Mutations in a nanobody directed at a cyanobacterial DUF4332 protein

The target is a DUF4332 domain-containing protein from Cyanobacteriota, and the sequence used may represent only one domain. The site is a mostly helical surface where nonpolar side chains lie among polar and basic ones.

Target sequence: MQNLDRSPQTKILSKNWQIGELPGLNSQEQAQLAQLGISTTLQLLQQCRTTTQKQALATRLRVRVENVNKWVALADLARIPSVGCQYCGVLLHTGIISVAQLAQTPLHRLHQQILRLQVATFQRRDLCPSRSEIQGWINQARSLVSHS

Starting nanobody sequence: QVQLVETGGGLVQPGGSLRLSCTASGFTFSEAAFRWVRQAPGKGLEWLSGIEPRDGRTTYADSVKGRFTISRDNAKNTLYLQMNSLQPDDTAVYFCAAMVEIYDPRIGGEVPVSYWGQGTQVTVSS

Modelled complex:
């Protein structure tokens, strides 16, 4: 069967993760989300498209809505394949909360912010992704925005 | 509105001492964690020391243990680095950094961020 998705530009697809791979989600929260039919990051995003939906989820889980907002931001960023669950937390801590925001972020500023975060938090500059890896994140974010 | 301003850098002979200051505004100083970090010419950032807000616990990189002392004065919103027994390899730009929690209205909550000063030059030369 032929794949009709053969555009001249490489198309990037949203990556889906088991919900337990998100940073900052404990085992009780994972179990509660699963009971509501949310076992993956894309399922979380589907049920949290609006502020009202996020508030409703927070109420059902008996958590603050800010917890849901953070989970949604992390899940959105993790859609970028090269970011994933490995780097979505790093991006959140630099003040980036969505794929759309990342797509508009200048490389130099982001690289400096991540480097400084890694040194100040972990005492390790060698854990900072390279400029070319971060440019890859931005390029993939732009691809997701333009095809959504 | 967050500002960190380092002062106290300058030229010093090997074996000498300097005290760096970092004056902070735009956040609750007493609740922030602080770091000193340096960047030597042509080198990457090197973490040197940290001080925690509530218990005041201090930490040091092996390269500066016994020679450098981090301290804070909450009444003056000022962080200090006392540097003794300075050597040419200590030549660098020295930055202070604050680790603070900032309210982000886009997510309705606080997120940890780091703020950095512009740095102060320390040169150790005979």
């Amino acid at each position: 069967m032929q794949n009709l998705d053969r555009s001249p530009q490489t198309k990037i697809l949203s990556k889906n993760w088991q919900i337990g791979e998100l940073p900052g989600l404990n085992s009780q929260e994972q179990a509660q989300l699963a009971q509501l039919g949310i076992s993956t990051t894309l399922q979380l995003l589907q049920q949290c498209r609006t502020t009202t939906q996020k508030q409703a989820l927070a109420t059902r889980l008996r958590v603050r809505v800010e917890n849901v907002n953070k989970w949604v931001a992390l899940a959105d960023l993790a859609r970028i394949p090269s970011v994933g669950c490995q780097y979505c937390g790093v991006l959140l801590h630099t003040g980036i909360i969505s794929v759309a925001q990342l797509a508009q972020t200048p490389l130099h500023r982001l690289h400096q912010q991540i480097l400084r975060l890694q040194v100040a938090t972990f005492q390790r500059r060698d854990l900072c992704p390279s400029r070319s890896e971060i440019q890859g994140w931005i390029n993939q974010a732009r691809s997701l925005v333009s095809h959504s | 509105q967050v500002q960190l301003v380092e002062t106290g850098g300058g030229l010093v002979q090997p074996g000498g001492s300097l005290r760096l200051s970092c004056t902070a505004s735009g956040f609750t100083f007493s609740e922030a964690a602080f770091r000193w970090v340096r960047q030597a010419p042509g080198k990457g950032l090197e973490w040197l020391s940290g001080i925690e807000p509530r218990d005041g616990r201090t930490t040091y990189a092996d390269s500066v243990k016994g020679r450098f002392t981090i301290s804070r004065d909450n009444a003056k919103n000022t962080l200090y680095l006392q540097m003794n027994s300075l050597q040419p390899d200590d030549t660098a730009v020295y930055f202070c950094a604050a680790m603070v929690e900032i309210y982000d209205p886009r997510i309705g909550g606080e997120v940890p961020v780091s703020y950095w000063g512009q740095g102060t030059q320390v040169t150790v030369s005979s």

All structures and binding effects are model predictions, and experiments might show something different. Residues are numbered sequentially along each chain, not by an antibody scheme.

Initially, the nanobody's framework residues Val37, Leu45, Trp47 and Trp116 meet the target between Leu115 and Arg125, while its CDR3 loop reaches target Asn69, Lys70, His93 and Ile97. Each candidate adds a mutation to the reference, the best design so far, and is compared with it.

The first candidate carries P53G in CDR2, where proline makes no lasting target contact. Predicted binding is essentially unchanged, and the starting design remains the reference. Glycine makes no lasting contact either, which probably explains the indifference.

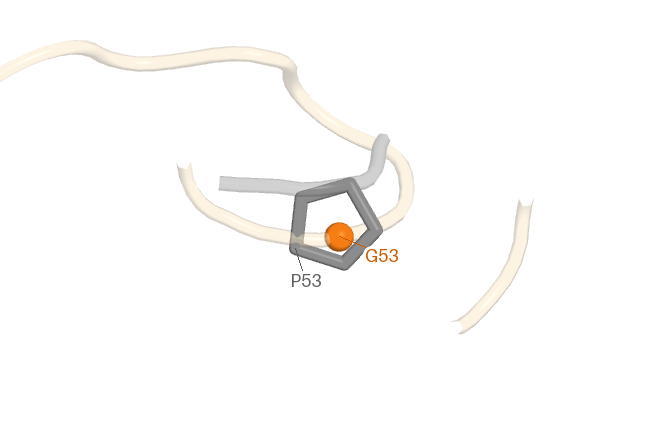
The P53G site, with the old residue in gray, the new in orange and no target residue near enough to appear in blue. Throughout, dashed lines are the polar contacts of just the one model drawn; the discussion ignores those that don't recur across predictions.

S114L replaces a CDR3 serine that only grazes target Arg116 and Leu117. This candidate is predicted to bind better and becomes the reference. Leucine rests against target Arg116, Leu117 and Ala120, and the backbones of binder Leu114 and Pro112 gain hydrogen bonds to target His93. The larger nonpolar side chain likely covers surface that serine leaves open.

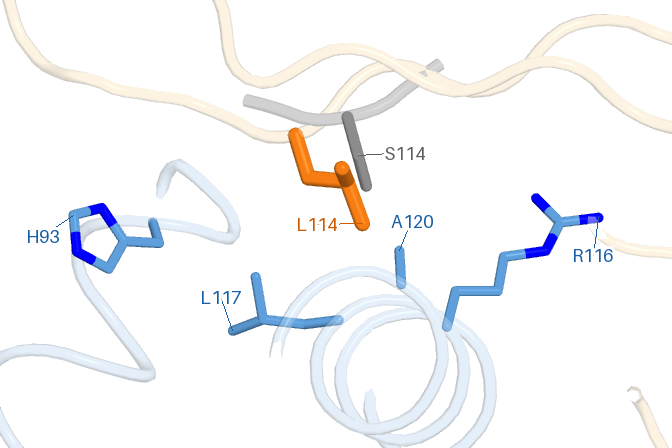
S114L with target His93, Arg116, Leu117 and Ala120.

G109F puts an aromatic ring on a CDR3 glycine that lightly brushes target Glu66. Predicted binding stays about level, so the reference stands. Phenylalanine lies against target Glu66, Asn69, Lys70, Ala73 and Leu92. However, binder Arg106 loses its hydrogen bond to target Gln101 and binder Ile107 loses some packing, so gains and losses may cancel.

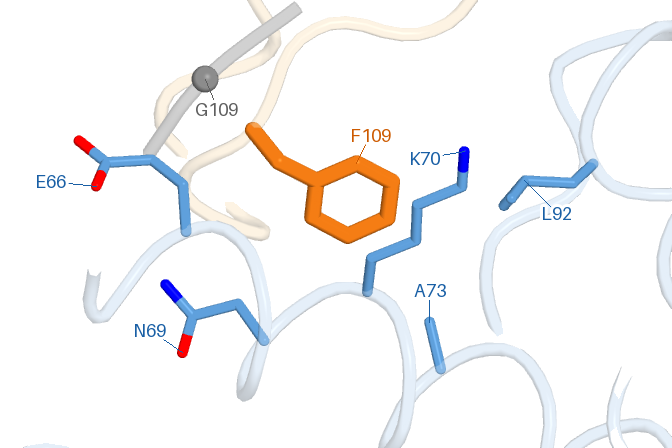
G109F with target Glu66, Asn69, Lys70, Ala73 and Leu92.

G109R gives the same glycine, beside target Glu66, a long, positively charged side chain. The candidate is predicted to bind worse and is dropped. Arginine contacts Glu66, but the nanobody shifts and its Glu110 backbone loses a hydrogen bond to target Lys70. The nearby opposite charge apparently does not make up for the rearrangement.

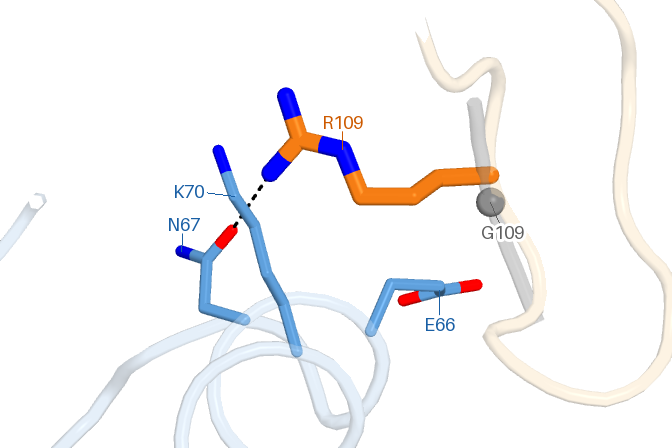
G109R with target Glu66, Asn67 and Lys70.

I107Y alters a CDR3 isoleucine that sits against target Asn69, Lys70 and Ile97 and hydrogen-bonds to Asn69 through its backbone. Predicted binding is worse, and isoleucine stays. Tyrosine bonds to the target backbone at Glu66 and Lys70, but binder Arg106 loses its hold on target Ile97 and Gln101, and the binder's Glu110 bond disappears. Accommodating the ring seems to disturb its neighbors.

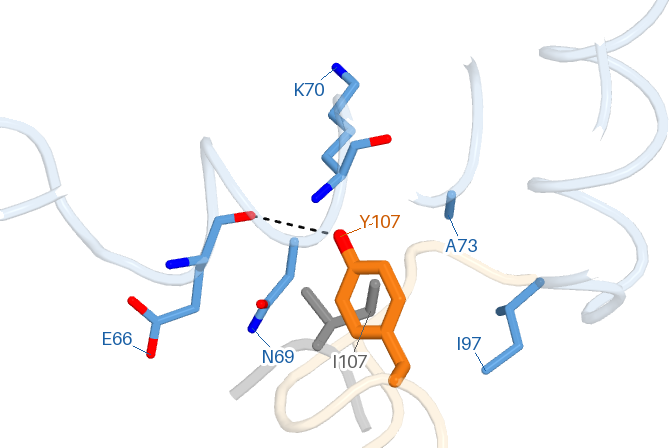
I107Y with target Glu66, Asn69, Lys70, Ala73 and Ile97.

I107Q places a polar amide where that isoleucine meets target Asn69, Lys70 and Ile97. The candidate is predicted to bind far worse and is discarded. No reliable binding arrangement emerges, so its contacts are unknown, though the loss of a nonpolar anchor is a plausible cause.

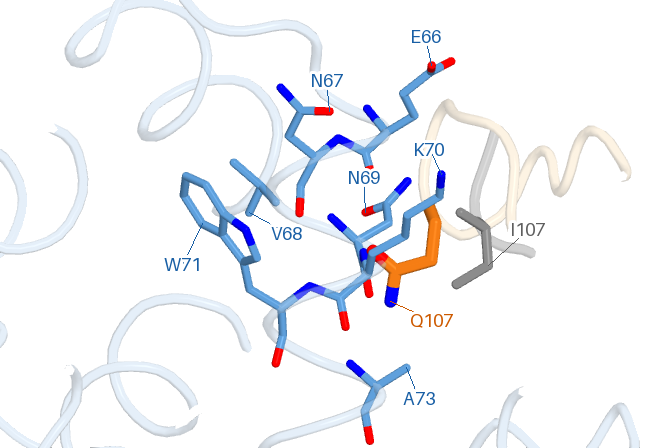
I107Q laid onto the reference's pose, with nearby target residues including Asn69, Lys70 and Ala73.

V113L lengthens a CDR3 valine in marginal contact with target Leu92, His93 and Gly95. Binding is predicted to be better, and the mutation joins S114L in the reference. Leucine settles against target His93, although the backbone bond from binder Leu114 to that residue is lost. Its extra reach may more than repay the loss.

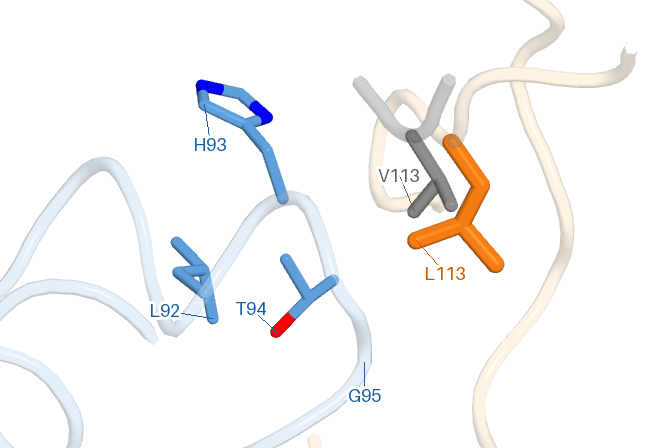
V113L with target Leu92, His93, Thr94 and Gly95.

M99I changes a CDR3 methionine that scarcely reaches target Leu117 and Thr121. The candidate is predicted to bind about as well as the reference and is not retained. Isoleucine only skims Thr121, suggesting that neither nonpolar side chain contributes much here.

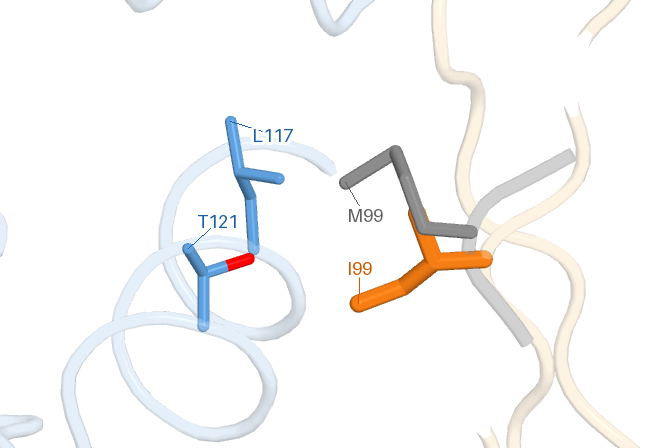
M99I with target Leu117 and Thr121.

I107F substitutes phenylalanine for the isoleucine lying against target Asn69, Lys70 and Ile97. The prediction is for worse binding, so the reference holds. The ring keeps those contacts and adds target Ala73 and Leu92, while binder Glu110 loses its bond to target Lys70 and binder Trp47 loses contact with target Val119. As with tyrosine, bulk may compromise the fit elsewhere.

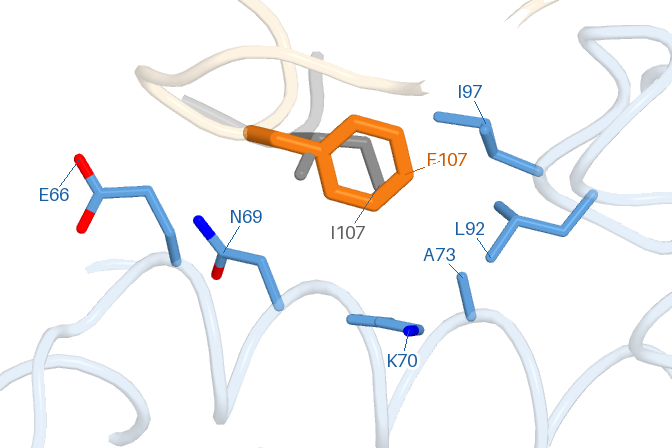
I107F with target Glu66, Asn69, Lys70, Ala73, Leu92 and Ile97.

R106Y replaces a CDR3 arginine that leans on target Ile97 and hydrogen-bonds to target Gln101 and the Gly95 backbone. This candidate is predicted to bind worse and is set aside. Tyrosine preserves only the Ile97 contact, probably because it cannot reproduce arginine's reach and arrangement of hydrogen-bond donors.

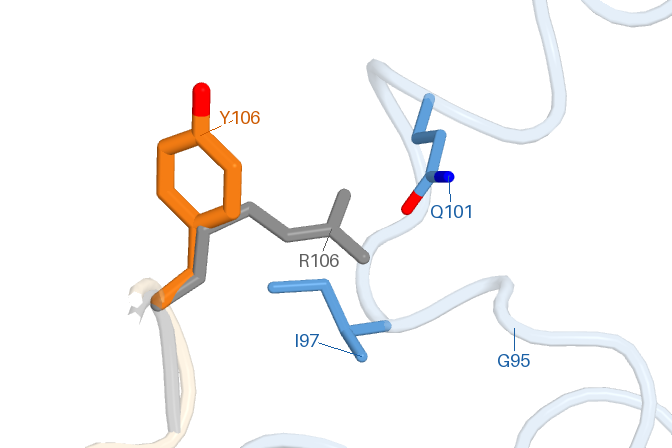
R106Y with target Gly95, Ile97 and Gln101.

I107R introduces a positive charge where isoleucine touches target Asn69, Lys70 and Ile97. Far worse binding is predicted, and the mutation is rejected. The nanobody cannot be placed with confidence, leaving no contacts to interpret. Repulsion from target Lys70 may contribute, but the glutamine result suggests a broader intolerance of polar side chains.

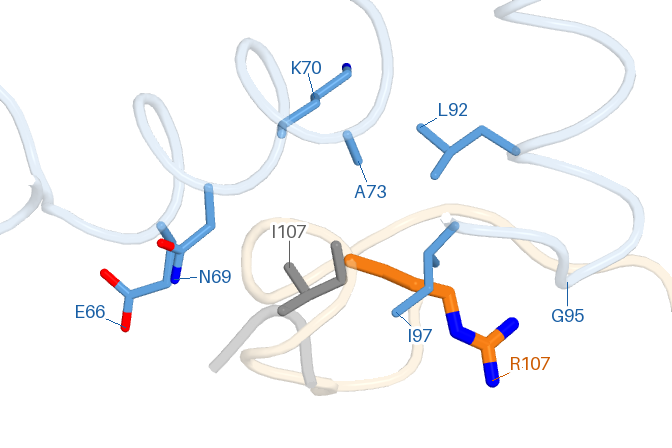
I107R with surrounding target residues, including Asn69, Lys70 and Ile97.

R35Q shortens a CDR1 arginine that contacts target Ala120 and hydrogen-bonds to its backbone. Predicted binding hardly moves, and the reference keeps arginine. Glutamine retains the packing without the hydrogen bond, which suggests that this bond adds little.

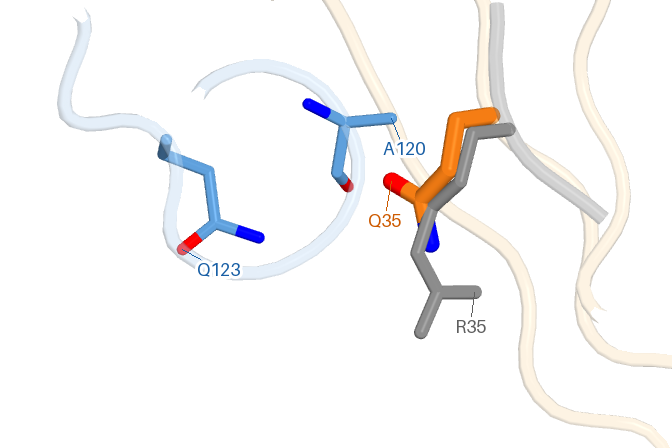
R35Q with target Ala120 and Gln123.

D104W exchanges a CDR3 aspartate at the fringe of target Ile97 for bulky tryptophan. The candidate is predicted to bind far worse and goes no further. It yields no dependable complex, so contacts do not explain the result. Aspartate may support the loop's shape, or tryptophan may simply not fit.

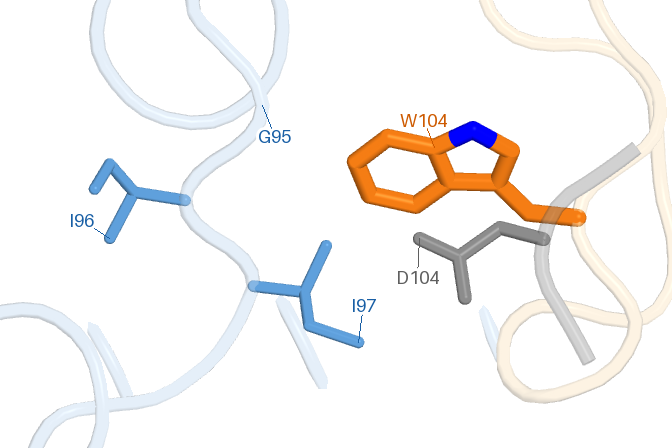
D104W with target Gly95, Ile96 and Ile97.

M99D puts a short acidic side chain in place of the methionine that grazes target Leu117 and Thr121. It is predicted to bind far better, and this candidate becomes the reference. Aspartate hydrogen-bonds to target His93 and Thr121, likely satisfying polar groups that methionine and isoleucine leave unpaired. Elsewhere, binder Ile107 reaches target Ala73 and the binder's Gly108 backbone bonds to target Asn69. The binder gives up its Glu110 and Pro112 hydrogen bonds and its Leu113 packing, so these appear dispensable in this setting.

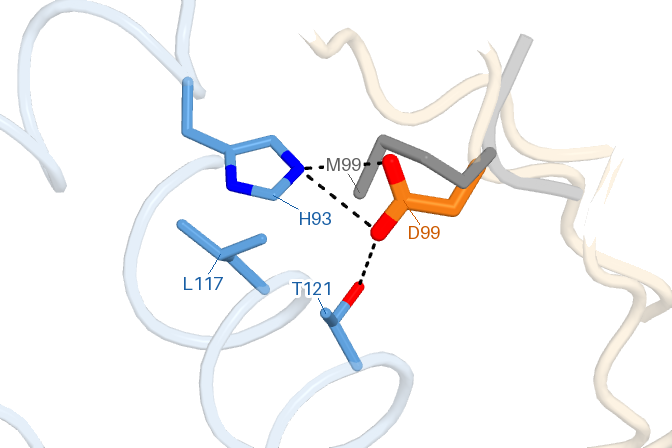
M99D with target His93, Leu117 and Thr121.

D99T swaps the new aspartate, bonded to target His93 and Thr121, for neutral threonine. Predicted binding is worse, so aspartate remains. Threonine makes only faint contact with Thr121, and several neighboring CDR3 contacts revert to their earlier pattern. Polarity alone seems insufficient without the carboxylate's geometry or charge.

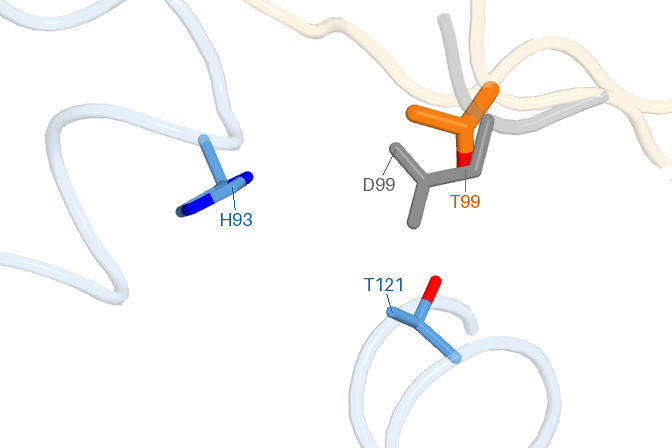
D99T with target His93 and Thr121.

I107V trims the isoleucine that now rests on target Asn69, Ala73 and Ile97. The candidate is predicted to bind about equally well, leaving the reference unchanged. Valine still lies against Asn69 and Ile97, though the Ala73 contact and the backbone bond to Asn69 are gone. A compact, branched nonpolar side chain appears to be enough.

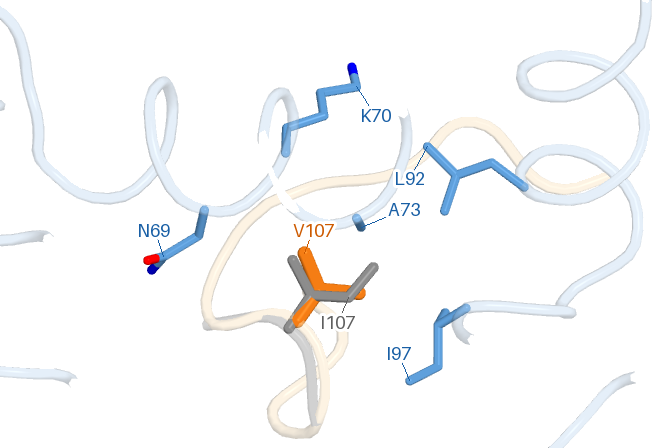
I107V with target Asn69, Lys70, Ala73, Leu92 and Ile97.

The best design overall combines S114L, V113L and M99D. It is predicted to bind far better than the starting nanobody, and its interface is modelled with confidence.

Final nanobody sequence: QVQLVETGGGLVQPGGSLRLSCTASGFTFSEAAFRWVRQAPGKGLEWLSGIEPRDGRTTYADSVKGRFTISRDNAKNTLYLQMNSLQPDDTAVYFCAADVEIYDPRIGGEVPLLYWGQGTQVTVSS

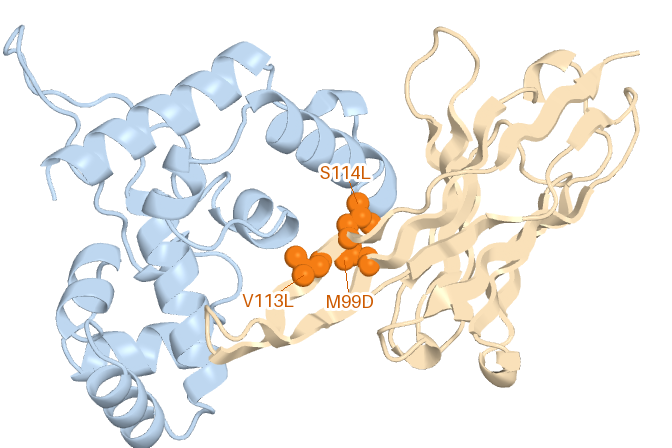
The final complex, with the target in pale blue, the nanobody in pale orange and the M99D, V113L and S114L side chains as orange spheres.

For this target, the predictions favor a nanobody whose framework covers the surface around target Val119 and Ala120 while CDR3 supplies closely matched side chains. They favor aspartate at binder position 99 for target His93 and Thr121, arginine at 106 for target Gly95 and Gln101, and isoleucine or valine at 107 against target Asn69 and Ile97. Leucine suits binder position 114, over target Arg116, Leu117 and Ala120, and also 113, although its packing there does not persist in the final complex.

The predictions disfavor aromatic or polar residues at binder position 107, tyrosine at 106, arginine at 109, tryptophan at 104 and threonine in place of Asp99. Extra contacts from aromatic rings at 107 or 109 come at the expense of existing ones and bring no predicted gain.